A lone histidine sits in a loop at this binding site on the glycine cleavage system H protein of Gammaproteobacteria, in the company of acidic side chains and a helical patch of leucine and threonine. What should an antibody Fv offer such a surface? All structures and outcomes here come from computational prediction, and real binding may differ.

Target: MSQELRFCATHQWAQREGANRVRVGISEHAAEALGDIVYVELPEPGKQFHAGDVISGIESVKTASEIQSPVSGHLVECNQALDAAPELLNDAPLETWVFVLECDPAELDEEWQDLMDAPTYATLLETL

Starting Fv: VH: QVQLQESGPGLVKPSQTLSLTCSFSGFLFTTGGIELGWIRQPSGKGLEWLAYINYDDDESYNPSLKSRLTISKDTSKNQVSLKITSVTAADTAVYFCARQSGRARTYWGQGTLVTVSS VL: DIQMTQSTSSLSASVGDRVTITCRASQRVLLFLAWYQQKPGKAVKLLIYYLSTLQSGVPSRFSGSGSGTDYTLTISSLQQEDFATYFCQQLNSKPYTFGQGTKLEIK

Binder residues are marked VH or VL and numbered sequentially along each chain, not by an antibody scheme. Each mutant is compared with the parent sequence, meaning the best design so far.

## VL L31D

Does VL L31D, in CDR-L1, leave affinity intact?

Result: No, predicted affinity drops. The leucine rests against target L124, while the aspartate mutant cannot be placed reliably. A charge probably pays heavily for shedding water beside that nonpolar side chain.

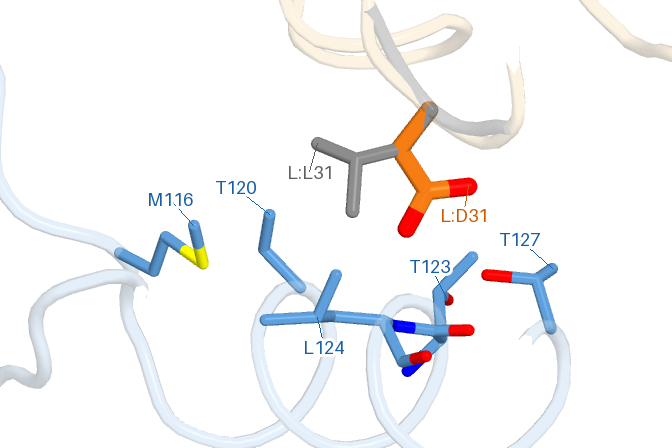
VL L31D is overlaid on the parent pose, with the old side chain gray, the new one orange, and target M116, T120, T123, L124 and T127 blue. The close-ups each come from a single predicted structure, whose polar contacts are dashed; the discussion ignores those that don't recur across predictions.

## VH R99H and A104V

Should VH R99H with A104V, both in CDR-H3, count as a gain-of-binding mutant?

Result: No, it is predicted to lose binding. In the parent sequence, VH R99 forms a salt bridge with target E110, and VH A104 lies against target D114. The mutant's pose is uncertain. A shorter, mostly neutral histidine could break the bridge, or valine could crowd the helix; we cannot separate the two.

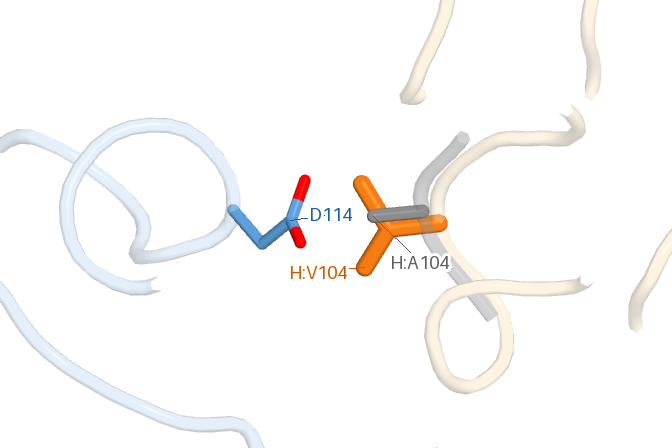
VH A104V is overlaid on the parent pose beside target D114.

## VH A104D

Which tag fits VH A104D: better, worse or tie?

Result: Worse, by prediction. No dependable pose emerges, but consider the alanine's neighbour, target D114. An aspartate here would presumably bring negative charges together.

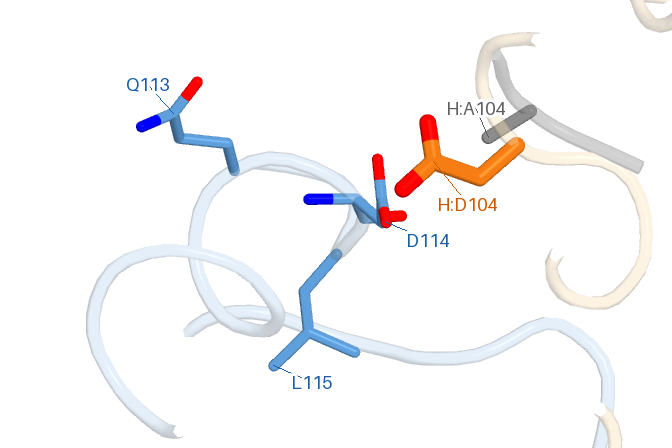
VH A104D is overlaid on the parent pose near target Q113, D114 and L115.

## VH G32V

What verdict would you give VH G32V, in CDR-H1?

Result: Unfavourable; computed binding goes down. The glycine only grazes target H50, A51 and S72, and the mutant's placement is unresolved, so contacts explain little. Perhaps the loop needs glycine's small size or backbone freedom.

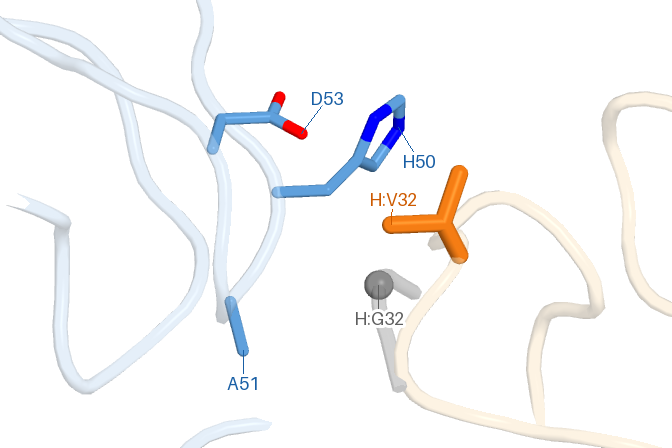
VH G32V is overlaid on the parent pose near target H50, A51 and D53.

## VH L28S and VL L31D

Does affinity survive VH L28S, in CDR-H1, combined with VL L31D?

Result: No, modelled affinity falls. VH L28 hardly reaches target E107, whereas VL L31 leans on target L124. The mutant has no trustworthy pose. VL L31D already loses alone and could account for this, leaving the serine's effect unknown.

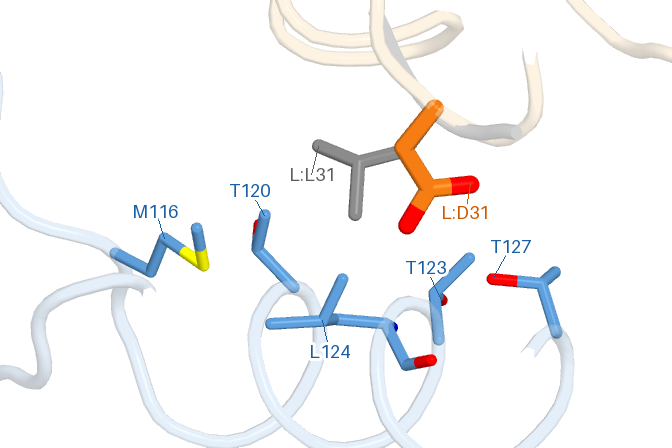
VL L31D from this pair is overlaid on the parent pose near target M116, T123 and L124.

## VL Y50I

Is VL Y50I, in CDR-L2, a gain-of-binding mutation?

Result: No, binding is expected to weaken. The tyrosine hydrogen-bonds to the backbone of target D114 and covers target M116 and T120. Isoleucine has neither the hydroxyl nor the broad ring, which may be why no convincing complex appears.

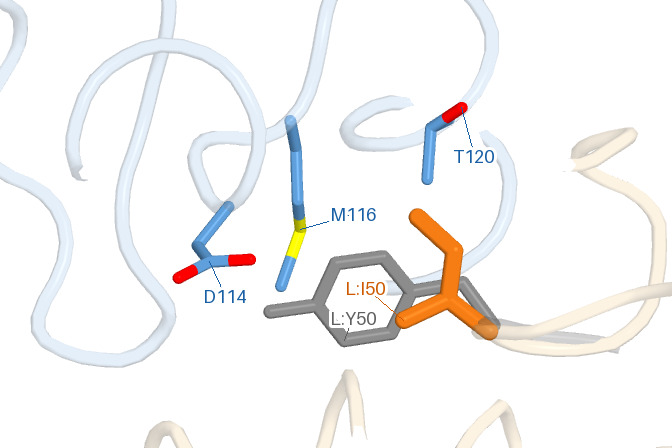
VL Y50I is overlaid on the parent pose near target D114, M116 and T120.

## VL L31Y

Better, worse or tie for VL L31Y?

Result: Worse in the prediction. Tyrosine might be too bulky for the space where leucine meets target L124, though without a reliable pose that remains an inference.

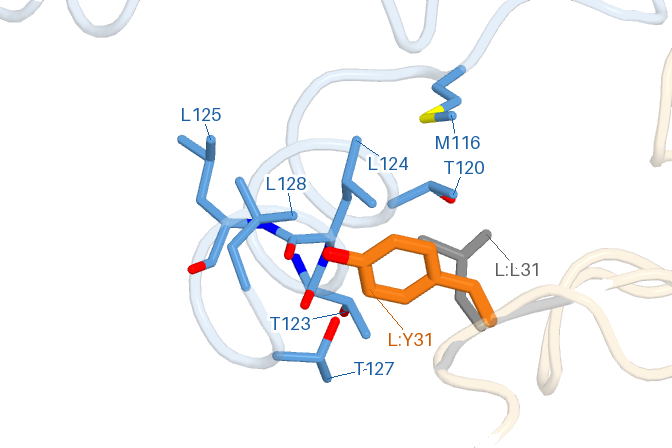
VL L31Y is overlaid on the parent pose near target M116, T123, L124 and L128.

## VL T53G

How would you judge VL T53G, in CDR-L2?

Result: Unfavourable; predicted binding declines. The threonine hydrogen-bonds to target T120. The mutant's arrangement is unclear, but glycine removes the hydroxyl and may also loosen the loop.

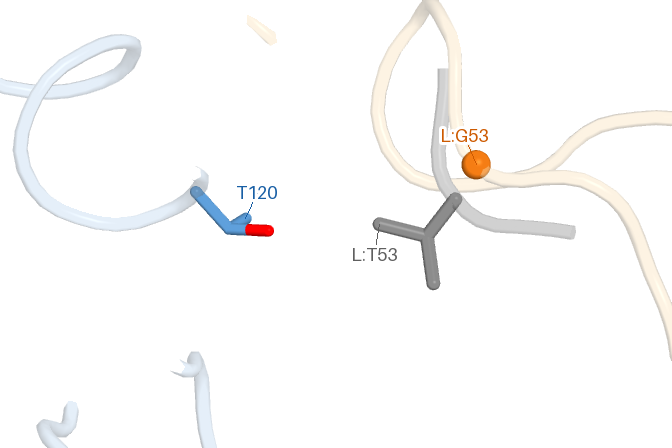
VL T53G is shown with target T120.

## VL L30K

Is affinity preserved with VL L30K, in CDR-L1?

Result: No, computed affinity drops. The leucine sits against target T127, and the lysine mutant finds no well-defined position. A flexible, charged side chain is probably a poor substitute for that nonpolar contact.

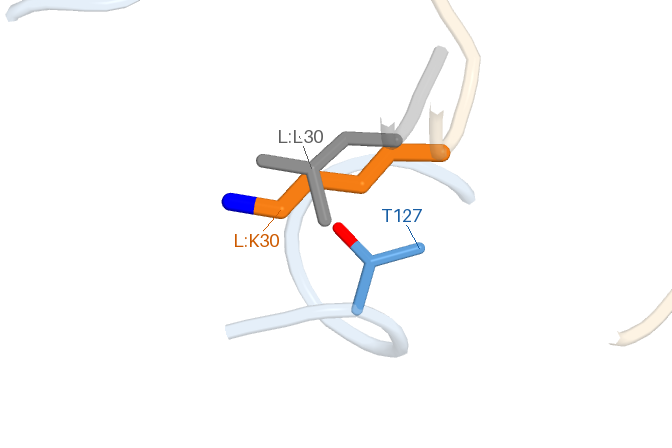
VL L30K is shown with target T127.

## VH A104R and Y107R

Do VH A104R and Y107R, together in CDR-H3, gain binding?

Result: No, the pair loses binding in the model. VH A104 touches target D114, and VH Y107 just brushes target E110. Arginines near acids sound attractive, yet no credible pose results. Position 104 may lack room, although either mutation could be responsible.

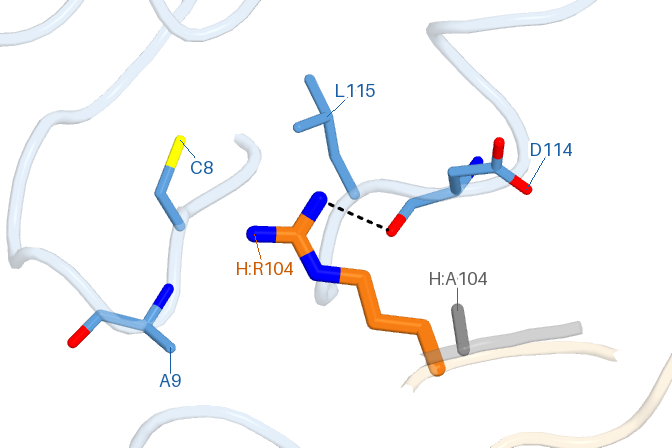
VH A104R is shown with target C8, A9, D114 and L115.

## VL L31A

Would you tag VL L31A better, worse or tie?

Result: Worse, as modelled. The complex is uncertain, but alanine's methyl group is probably too short to replace leucine against target L124. The starting design remains the parent sequence.

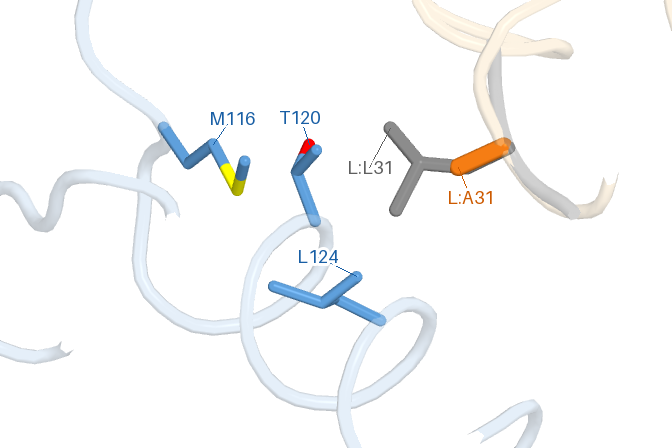
VL L31A is overlaid on the parent pose near target M116, T120 and L124.

## VL L31V

What is your verdict on VL L31V?

Result: Favourable; predicted binding rises by a large margin. Where leucine meets target L124, valine nestles against M116 and T123 as well. Elsewhere, VL L30 reaches target L124, VH Y107 hydrogen-bonds to target E110, and VH R105 bonds to the backbone of that glutamate.

Why would a smaller residue touch more? Its compact, branched shape may let the whole Fv sit closer. That reading fits the other mutants here, with alanine too small, tyrosine too large and aspartate too polar. VL L31V enters the parent sequence.

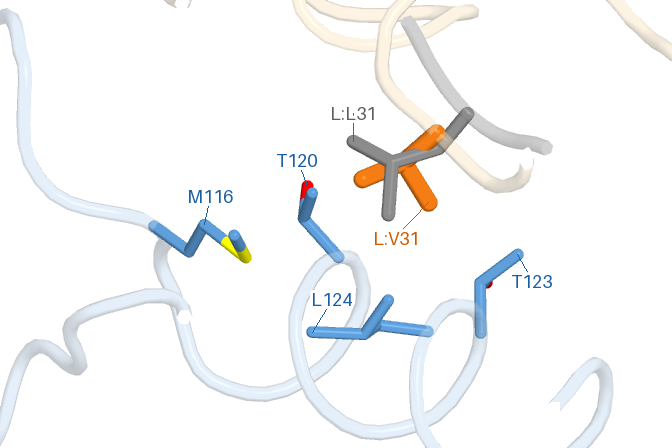
VL L31V is shown with target M116, T120, T123 and L124.

## VH G33I

Does VH G33I, in CDR-H1, leave affinity unchanged?

Result: No, predicted affinity actually increases. Glycine makes a backbone-to-backbone hydrogen bond with target A51, and isoleucine presses against that alanine instead. The added nonpolar contact apparently outweighs the lost bond, and the mutation is carried forward.

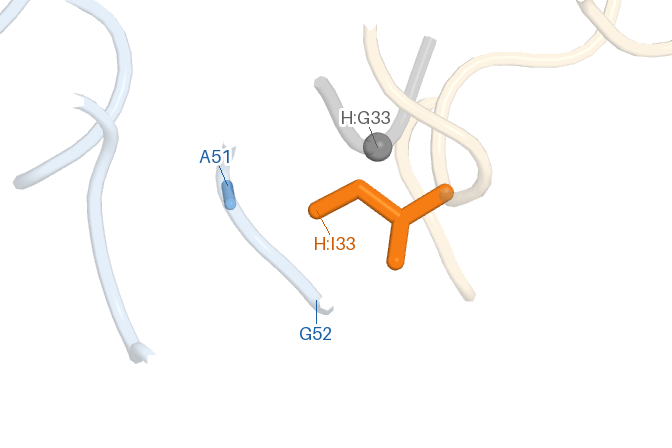
VH G33I is shown with target A51 and G52.

## VH T30S and I33V

Should VH T30S with I33V, both in CDR-H1, be considered a gain-of-binding mutant?

Result: Yes, it is predicted to gain binding. VH S30 keeps threonine's contact with target H50 and adds a hydrogen bond to it. VH V33 still lies against target A51 and recovers the backbone bond. VH T31 loses its contact with target H50, but both it and the backbone of VH G32 now hydrogen-bond to target D53.

Trimming these side chains may let the loop settle more snugly, though neither mutation can take sole credit. Both join the parent sequence.

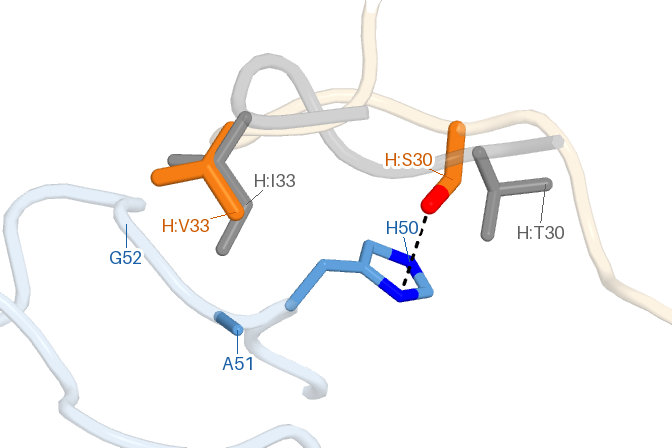
VH I33V and T30S are shown with target H50, A51 and G52.

## VH T31D

Is VH T31D, in CDR-H1, better, worse or a tie?

Result: Worse, by computation. Threonine's hydrogen bond to target D53 disappears, and the aspartate lies near target E107 and E111, where repulsion is likely. The backbone of VH G32 trades its bond with target D53 for one with A51, and VH S30 no longer rests against target H50. The parent sequence keeps its threonine.

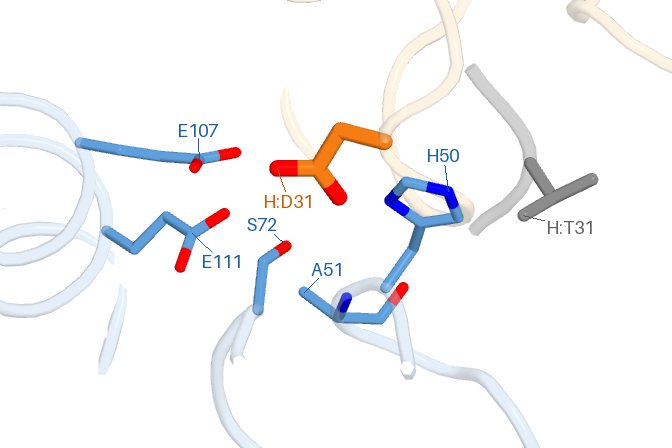
VH T31D is shown with the parent overlaid on the mutant's pose, near target H50, A51, S72, E107 and E111.

## What does this target want?

The best design carries VH T30S, VH G33V and VL L31V. Its predicted binding is far better than that of the start, and its interface is modelled with confidence.

Final Fv: VH: QVQLQESGPGLVKPSQTLSLTCSFSGFLFSTGVIELGWIRQPSGKGLEWLAYINYDDDESYNPSLKSRLTISKDTSKNQVSLKITSVTAADTAVYFCARQSGRARTYWGQGTLVTVSS VL: DIQMTQSTSSLSASVGDRVTITCRASQRVLVFLAWYQQKPGKAVKLLIYYLSTLQSGVPSRFSGSGSGTDYTLTISSLQQEDFATYFCQQLNSKPYTFGQGTKLEIK

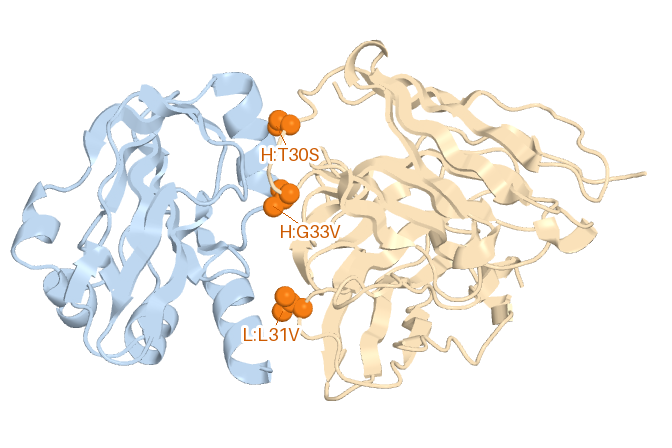
The final complex shows the target in pale blue and the binder in pale orange, with side chains that differ from the start as orange spheres.

Against target M116 and the patch around L124, the predictions favour closely fitted nonpolar side chains: valine at VL 31, flanked by VL L30 and F32. They also favour tyrosine at VL 50, whose ring covers target M116 and T120 while its hydroxyl reaches the D114 backbone. Avoid charge at VL 30 or 31, a much larger or smaller residue at VL 31, and glycine in place of VL T53.

Along the acidic helix, VH R105 forms salt bridges with target E110 and D114, supported by hydrogen bonds from VH Y107 to target E110 and from framework VL Y49 to the backbone of target Q113. Alanine appears to suit VH 104, since every mutant replacing it fares worse, although only aspartate is tested alone.

At the target loop from H50 to D53, the predictions favour small residues that leave room for hydrogen bonds: serine, threonine, glycine and valine at VH 30 to 33. Avoid bulk at VH 32 and an acid at VH 31, where the target's glutamates lie close by.